# Nanobody variants against a self-protective colicin-like immunity protein

The target was a self-protective colicin-like immunity protein from Pasteurellaceae.

Target sequence: MAKSLMLQYALDFHKGHVPVTQFADLFFDLFYDNKQSSNEEEAAAEATIFLCVDAYSPDVPKDQMEIAELCRMSEMKLRKEVEDALKRANVL

Starting nanobody, numbered sequentially along the chain: QVQLVESGGGLVQAGGSLRLSCAASGYTISIAGMGWFRQAPGKEREGVAAMNVVTGDTLYADSVKGRFTISRDKGKNTVYLQMDSLKPEDTATYYCAAYVVVGRGLHEYQWGQGTQVTVSS

Computed backbone of the complex, before any changes:
């Protein structure tokens, strides 16, 4: 199967080649500005990683409501979720 | 852009059970979290239960821990609130809420219209 360019970037992040803040910013823009992969497993991974990078907040809480706080994601959690998503898409 | 429709409310005796459903439609890929809130007449709206859509992690208000359970179907478009051991104090309008990505660093809550739960003694 052809691999998504977004997922290739996520693989580079997984390998430690991309700093987390750069990854989160650029992946968000890539997902928001581009069509998802026609491969269903890749599209699911792209969407999952998008929600993860959105949830990543290195500095400041944005909301006081319980749902917002529950959805925040640390760098450690982001890396775990990206790894799991890549495995589900057969990129790892 | 996301629409939420609650169902499953009704009248039940104390000690009884109800299951609420919330069906999401529209641009559901942008939903990062979902939850249930409630509001009784003359009181402020309060959070009841919430779920992280990616991880499945949950959070409950202290007043409902051990009695209420939030869950979702495998399709991720419907969440449920199982309410057991209901008390008259649980009487309220229950609202489904979605925490939605609307831009970089921008989120908003989307709300359903609510479903009434009345617990009689």
């Amino acid at each position: 199967m052809a691999k998504s360019l977004m997922l290739q970037y996520a693989l580079d992040f997984h390998k430690g080649h991309v700093p987390v803040t750069q990854f989160a910013d650029l992946f968000f823009d890539l997902f928001y500005d581009n069509k998802q992969s026609s491969n269903e497993e890749e599209a699911a991974a792209e969407a999952t990683i998008f929600l993860c990078v959105d949830a990543y907040s290195p500095d400041v809480p944005k909301d006081q409501m319980e749902i917002a706080e529950l959805c925040r994601m640390s760098e450690m959690k982001l890396r775990k979720e990206v790894e799991d998503a890549l495995k589900r898409a057969n990129v790892l | 852009q996301v629409q939420l429709v609650e169902s499953g409310g009704g009248l039940v005796q104390a000690g009884g059970s109800l299951r609420l459903s919330c069906a999401a439609s529209g641009y559901t890929i942008s939903i990062a979290g979902m939850g249930w809130f409630r509001q009784a007449p003359g009181k402020e709206r309060e959070g009841v239960a919430a779920m992280n859509v990616v991880t499945g992690d949950t959070l409950y208000a202290d007043s409902v821990k051990g009695r209420f359970t939030i869950s979702r179907d495998k399709g991720k478009n419907t969440v449920y609130l199982q309410m057991d051991s209901l008390k008259p104090e649980d009487t309220a309008t229950y609202y489904c809420a979605a925490y939605v990505v609307v831009g970089r660093g921008l989120h908003e809550y989307q709300w359903g219209q609510g479903t009434q739960v009345t617990v009689s003694s």

All structures and binding outcomes described here were computed, and no affinity was measured.

Variant 1. Gly35Asn, Thr58Arg and Arg104Gly were made in the starting design, the initial baseline. Gly35 grazed target Ile67 and Thr58 grazed target Leu70, while Arg104 in CDR3 formed salt bridges with target Asp25 and Asp29 and lay against target Phe28. Predicted affinity came out far behind the baseline. No reliable binding mode emerged. Loss of the salt bridges was a plausible cause, although the edits were not separated.

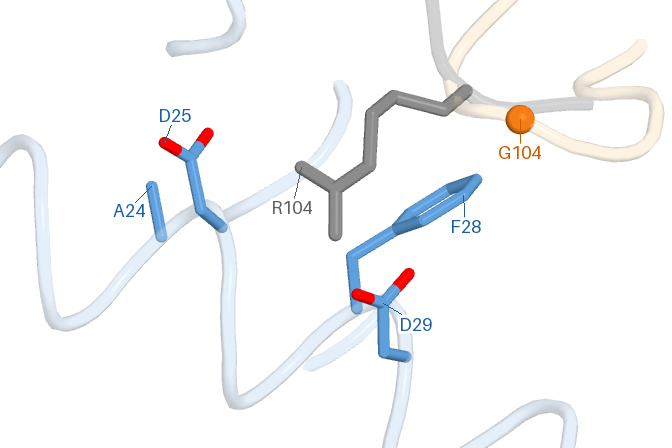
Arg104Gly near target Asp25, Phe28 and Asp29, with the old side chain in gray, the new residue in orange and the target in blue. Here and below, any dashes link polar atoms that lie close in one sampled model; some don't hold up in repeat predictions, and the text doesn't count them.

Variant 2. Ile29Phe and Ser30Asn in CDR1 were combined with Tyr99Trp in CDR3. Ile29 had touched target Phe31 and Ala47, Ser30 had skimmed target Leu51, and Tyr99 had rested on target Ile67, Ala68 and Cys71. The predicted effect on binding was strongly favorable, and all three edits entered the baseline. Trp99 kept the tyrosine's partners and added packing and a hydrogen bond with target Gln64. Phe29 met target Gln36, Ala43 and Ala47, while Asn30 stayed peripheral. The larger rings probably covered more surface, though their separate shares were unresolved.

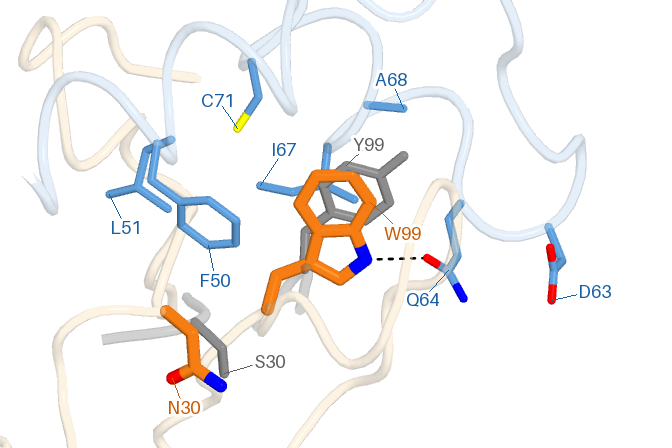
Tyr99Trp and Ser30Asn with target Phe50, Leu51, Gln64, Ile67, Ala68 and Cys71.

Variant 3. The edits were Ala32Gly, Leu59Arg and Gly103Arg. Leu59 in CDR2 had lain against target Glu66 and Leu70. Ala32 had only brushed target Leu51 and Cys71, and Gly103 target Phe28 and Tyr32. Modelled binding underperformed the baseline. Arg59 formed a salt bridge with target Glu66, but binder Phe29, Val54 and Trp99 each lost a contact. The new charge pair apparently did not compensate for poorer packing elsewhere.

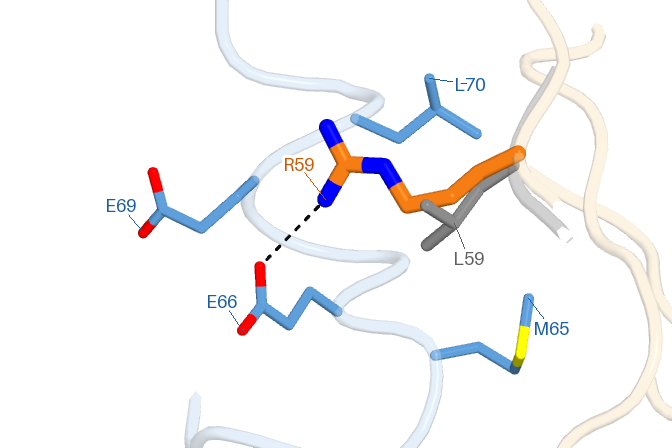
Leu59Arg beside target Glu66 and Leu70.

Variant 4. A single edit, Gly33Ala, was made in CDR1, where the glycine had been in marginal contact with target Ile67 and Cys71. The computed outcome was a large improvement, and Ala33 joined the baseline. The added methyl group settled against target Ile67. It probably filled a small hydrophobic gap and may also have stiffened the loop.

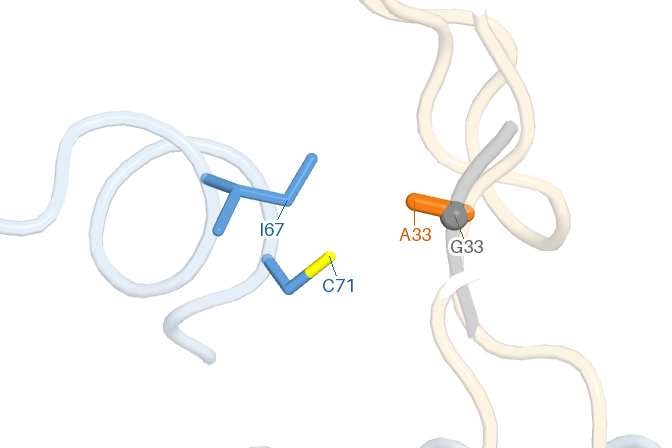
Gly33Ala beside target Ile67 and Cys71.

Variant 5. Tyr27Asn, Phe29Tyr and Ala50Val were introduced together. Tyr27 had hydrogen-bonded to target Gln36, Phe29 had contacted target Phe31, Gln36, Ala43 and Ala47, and Ala50 had grazed target Ile67 and Leu70. The predicted hold on the target was looser. Val50 made fuller contact with both its neighbors, but Asn27 found no stable partner and Tyr29 lost target Phe31 and Ala43. The CDR1 losses may have outweighed the gain.

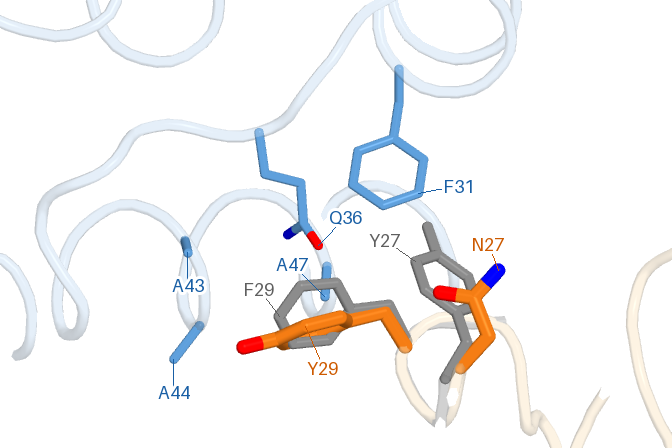
Phe29Tyr and Tyr27Asn with target Phe31, Gln36, Ala43 and Ala47.

Variant 6. Tyr27Phe alone removed the hydroxyl from the residue that hydrogen-bonded to target Gln36. Against the baseline, the variant lost on predicted affinity. Phe27 made no lasting contact, and binder Phe29 slipped off target Ala43. The hydroxyl therefore seemed to help anchor CDR1 in a way that the bare ring could not.

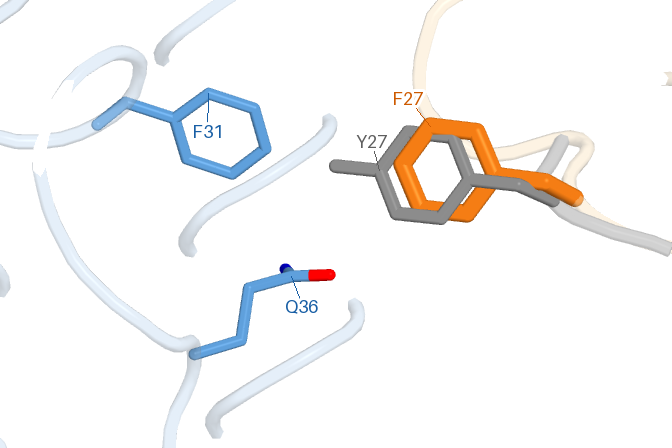
Tyr27Phe near target Phe31 and Gln36.

Variant 7. Arg104Lys exchanged the basic residue that paired with target Asp25 and Asp29 and touched target Phe28. Predicted affinity came out about even, and the baseline kept arginine. Lysine reproduced both salt bridges, the hydrogen bond to the target Asp25 backbone and the ring contact. A long, positively charged side chain appeared sufficient for this acidic patch.

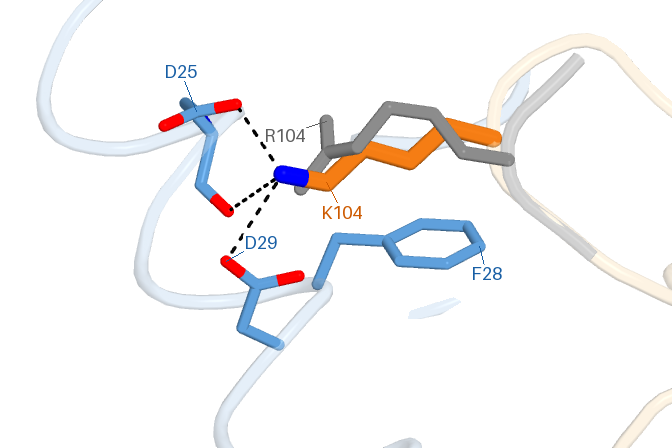
Arg104Lys with target Asp25, Phe28 and Asp29.

Variant 8. Phe29Pro, Val54Leu and His107Ser altered all three CDRs. Phe29 had sat among target Phe31, Gln36, Ala43 and Ala47, and Val54 among target Thr48, Leu51, Cys52 and Glu81. His107 had hydrogen-bonded to target Asp54. The computed verdict was strongly unfavorable. The complex could not be modelled with confidence, so no single cause was identified. Proline removes the ring and constrains the backbone, leucine needs more room, and serine has less reach than histidine.

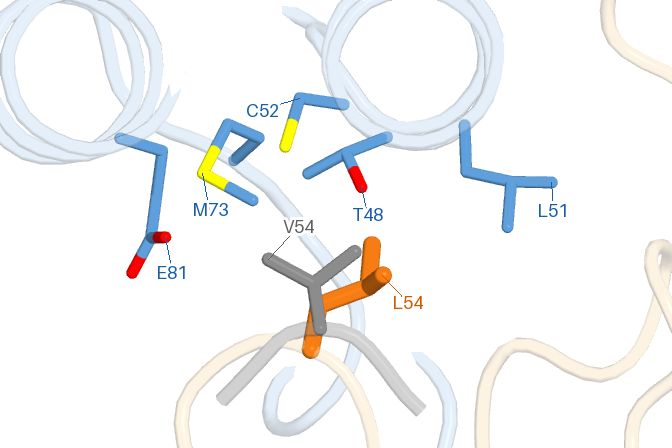
Val54Leu among target Thr48, Leu51, Cys52 and Glu81.

Variant 9. Tyr27Phe was combined with Asp57Asn and Gly103Leu. Tyr27 had bonded to target Gln36, whereas Asp57 only skimmed target Leu70, and Gly103 target Phe28 and Tyr32. Predicted binding fell far short of the baseline. The hydrogen bond disappeared and neither Asn57 nor Leu103 made substantial contact. Binder Phe29 lost target Phe31 and Ala43, and binder Val54 lost target Glu81. The decline exceeded that from Tyr27Phe alone, suggesting a further cost from one or both added edits.

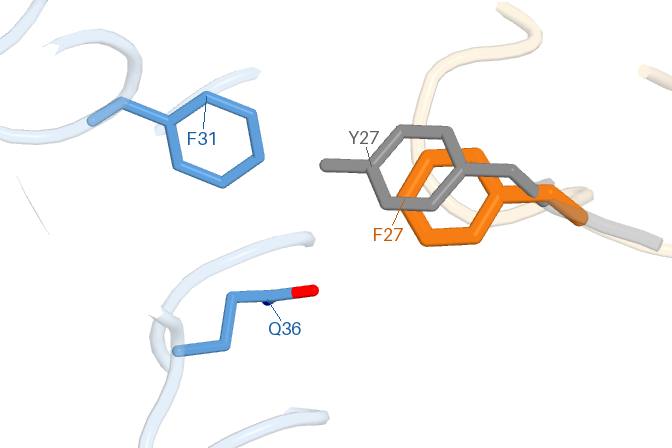
Tyr27Phe with target Phe31 and Gln36.

Variant 10. Three edits were made: Asn30Ile, Ala32Ile and Val54Tyr. Asn30 had lightly touched target Phe50 and Leu51, Ala32 lay near target Leu51 and Cys71, and Val54 fitted against target Thr48, Leu51, Cys52 and Glu81. The expected outcome was a steep decline in binding. No dependable arrangement of the complex was found. All three original residues bordered target Leu51, so the added bulk may have crowded that helix.

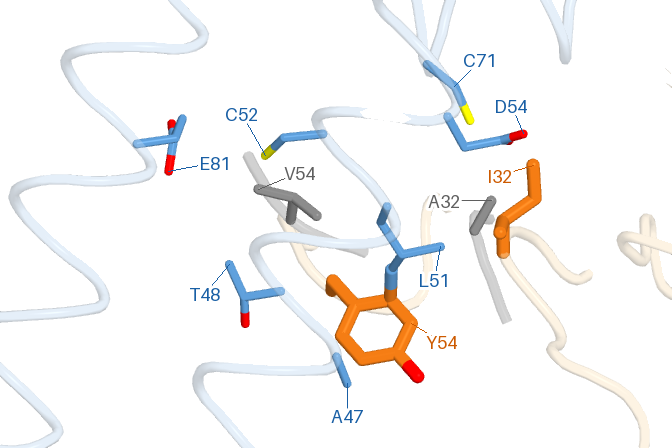
Val54Tyr and Ala32Ile around target Thr48, Leu51, Cys52, Cys71 and Glu81.

Variant 11. Ala50Met, Val54Arg and Thr55Tyr changed CDR2. Ala50 had grazed target Ile67 and Leu70, Val54 had contacted target Thr48, Leu51, Cys52 and Glu81, and Thr55 had touched target Lys77. The modelled hold was looser. Met50 reached target Ile67, and Arg54 and Tyr55 both bonded to target Glu81. However, Arg54 gave up target Thr48 and Leu51 and approached the like charge of target Arg88, while CDR1 lost its contacts with target Gln36 and Ala43. These costs probably offset the polar gains.

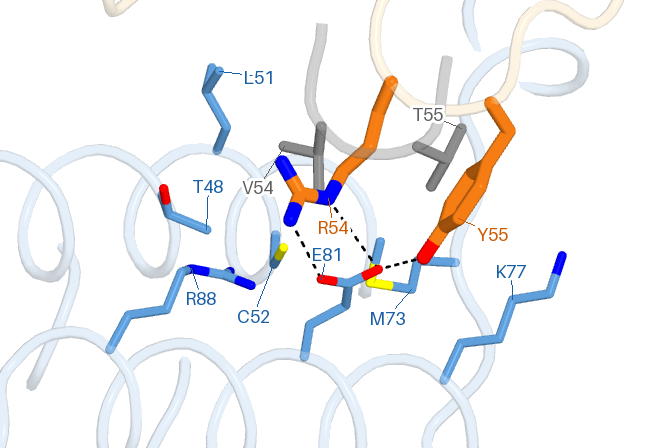
Val54Arg and Thr55Tyr with target Leu51, Cys52, Lys77, Glu81 and Arg88.

Variant 12. Tyr27Phe was paired with Ala50Phe and Tyr109His. Tyr27 had supplied the bond to target Gln36, and Ala50 and Tyr109 had both brushed target Ile67. The variant lost to the baseline on computed affinity. Phe50 rested on target Ile67 and His109 remained marginal, but Phe27 disengaged and binder Phe29 lost target Phe31 and Ala43. The missing hydroxyl could have accounted for the result by itself.

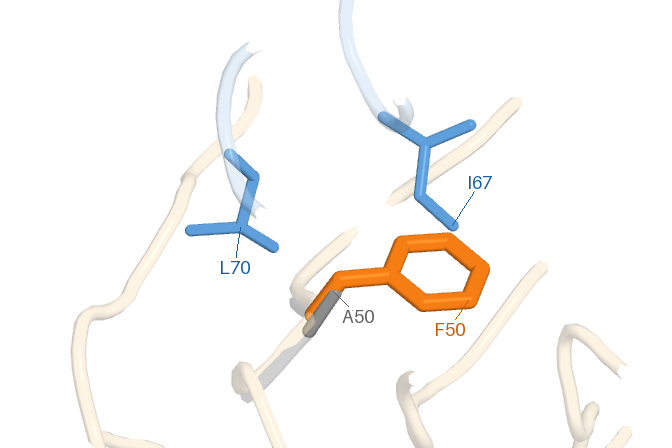
Ala50Phe beside target Ile67 and Leu70.

Variant 13. Asn30Trp replaced a residue in slight contact with target Phe50 and Leu51. Predicted affinity came out behind the baseline. Trp30 engaged target Phe31, Tyr32 and Phe50, but binder Tyr27 lost its hydrogen bond and binder Phe29 lost target Phe31. The indole seemed to gain its aromatic contacts by displacing its CDR1 neighbors.

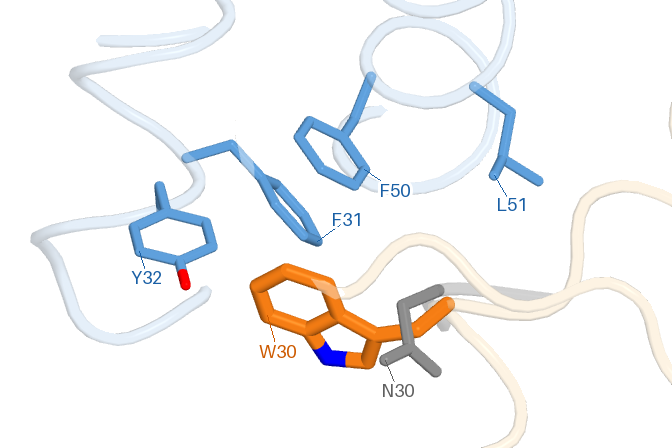
Asn30Trp among target Phe31, Tyr32, Phe50 and Leu51.

Variant 14. Ala32Gly, Thr55Ser and Gly103Arg were evaluated together. Thr55 had touched target Lys77, while Ala32 only bordered target Leu51 and Cys71, and Gly103 target Phe28 and Tyr32. The predicted effect was unfavorable. Arg103 lay against target Tyr32, but Ser55 had no steady partner, and CDR1 again lost the bond to target Gln36 and the contact with target Phe31. Ala32Gly and Gly103Arg also occurred in variant 3, so either may have been costly.

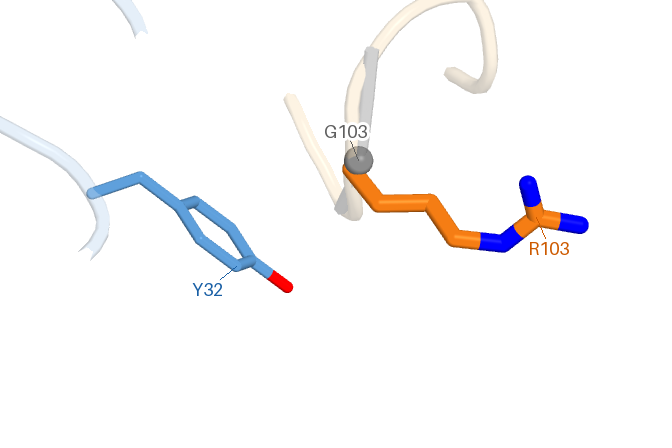
Gly103Arg beside target Tyr32.

Variant 15. The edits were Asn52Gly, Val53Thr and Gly103Ser. Asn52 in CDR2 had hydrogen-bonded to the backbone of target Leu70 and touched target Cys71. Val53 had skimmed target Leu51, and Gly103 target Phe28 and Tyr32. Modelled binding outperformed the baseline, and all three edits were carried forward. Binder Thr55 took over both former contacts of Asn52, and binder Val54 reached target Met73. Thr53 settled on target Leu51 and Ser103 on target Tyr32. Glycine may have let CDR2 sit closer, although no edit was tested alone.

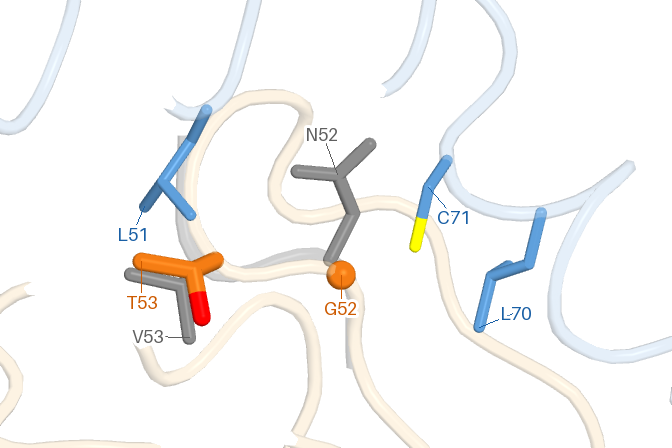
Asn52Gly and Val53Thr with target Leu51, Leu70 and Cys71.

Variant 16. Trp99Tyr restored the starting residue where tryptophan had spanned target Val60, Gln64, Ile67, Ala68 and Cys71 and hydrogen-bonded to Gln64. The computed outcome was a large decline. Tyr99 retained only target Ile67 and Cys71, and binder Thr55 lost its hold on target Leu70 and Cys71. The broader indole probably both filled this surface and helped seat CDR2, consistent with a role in the gain of variant 2.

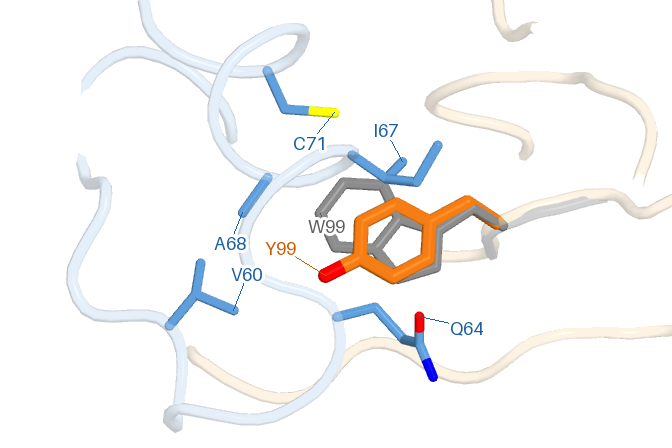
Trp99Tyr with target Val60, Gln64, Ile67, Ala68 and Cys71.

Variant 17. Asn30Phe and Ala32Lys were combined with Trp99Tyr. Asn30 and Ala32 had lightly flanked target Leu51, and Trp99 had covered the patch around target Gln64 and Ile67. The predicted hold was much looser. Phe30 met target Phe31, Tyr32 and Phe50, and Lys32 formed a salt bridge with target Asp54. Tyr99 kept the bond to target Gln64 but covered less surface, and binder Thr55 and Leu59 lost target Leu70. The new contacts evidently did not make up for the tryptophan.

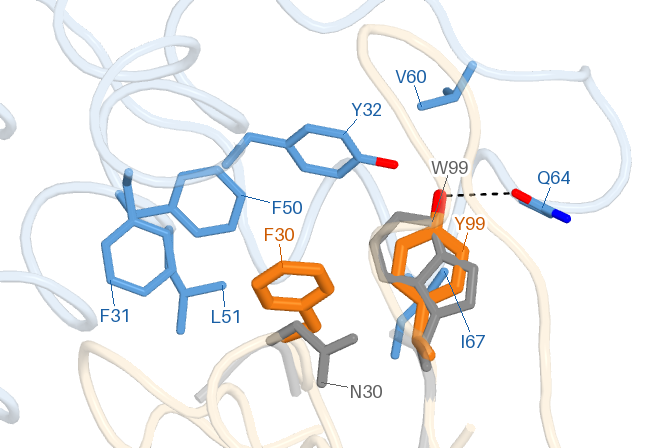
Trp99Tyr and Asn30Phe with target Phe31, Tyr32, Phe50, Gln64 and Ile67.

Variant 18. Ala32Asn altered a CDR1 residue that had only grazed target Leu51 and Cys71. Against the baseline, the variant lost on predicted affinity. Asn32 pressed against both and hydrogen-bonded to target Asp54, but binder Phe29 lost target Phe31 and Ala43. The larger side chain may have shifted the loop, and burying an amide may have cost more than the bond returned.

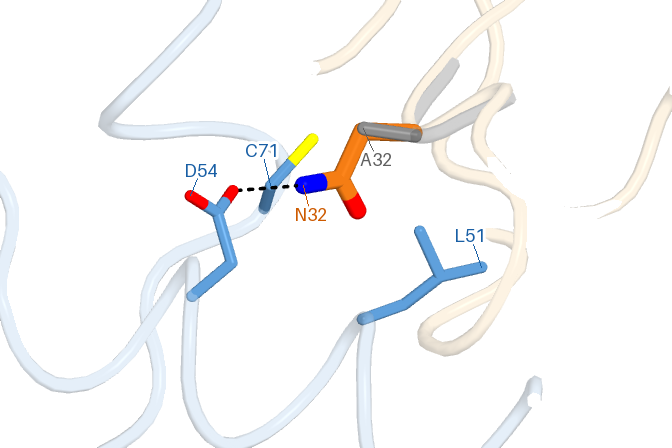
Ala32Asn with target Leu51, Asp54 and Cys71.

Variant 19. Phe29Tyr, Leu59His and Arg104Ile were made together. Phe29 had contacted target Phe31, Gln36, Ala43 and Ala47, Leu59 had lain on target Glu66 and Leu70, and Arg104 had paired with target Asp25 and Asp29. Predicted affinity came out far behind. Tyr29 again lost target Phe31 and Ala43, His59 bonded to target Glu66 but left Leu70, and Ile104 kept only target Phe28. The missing positive charge was a likely contributor, as in variant 1.

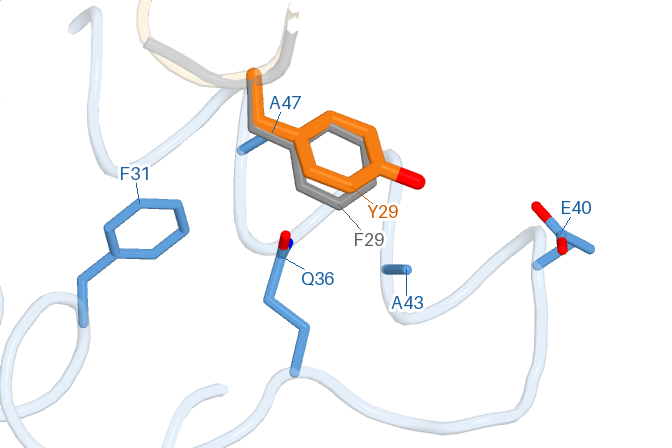
Phe29Tyr with target Phe31, Gln36, Ala43 and Ala47.

The best design was variant 15, carrying Ile29Phe, Ser30Asn, Gly33Ala, Asn52Gly, Val53Thr, Tyr99Trp and Gly103Ser. It was predicted to bind far better than the starting design, with a confidently modelled interface.

Final sequence: QVQLVESGGGLVQAGGSLRLSCAASGYTFNIAAMGWFRQAPGKEREGVAAMGTVTGDTLYADSVKGRFTISRDKGKNTVYLQMDSLKPEDTATYYCAAWVVVSRGLHEYQWGQGTQVTVSS

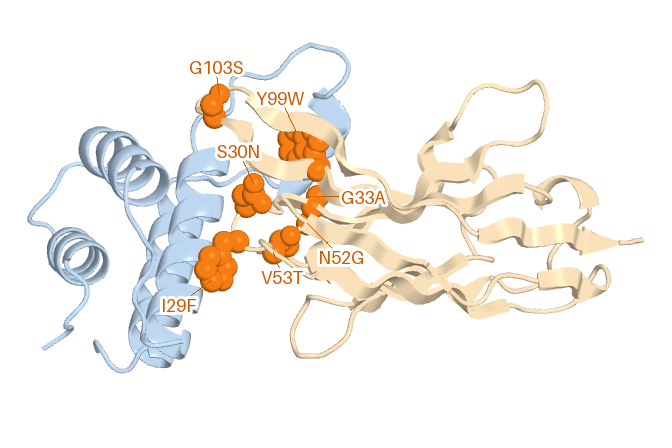
The final complex, with the target in pale blue, the binder in pale orange and side chains that differ from the start as orange spheres.

The predictions favored close packing on the target's helices, supported by a few polar anchors. Single edits gave the clearest support for tryptophan at binder position 99, across target Gln64 to Cys71, alanine at 33 against target Ile67, and tyrosine at 27, whose hydroxyl could reach target Gln36. Arginine and lysine served about equally at binder position 104, facing target Asp25 and Asp29.

Combined edits gave less direct support for phenylalanine at binder position 29, against target Phe31 and Ala47, and for a compact CDR2. There, binder Gly52, Thr53, Val54 and Thr55 fitted along target Leu51, Cys52, Leu70 and Cys71, with binder Leu59 also covering Leu70. Binder Val101 against target Phe28 and Phe50, Ser103 against target Tyr32, and His107 bonded to target Asp54 extended the interface.

The predictions disfavored large rings at binder position 30, replacement of Ala32 and loss of the charge at 104. Variants that enlarged Ala50 or Val54 also fared worse, although always alongside other edits. New salt bridges and hydrogen bonds did not improve predicted binding when existing packing was lost, particularly around binder Phe29 and Trp99.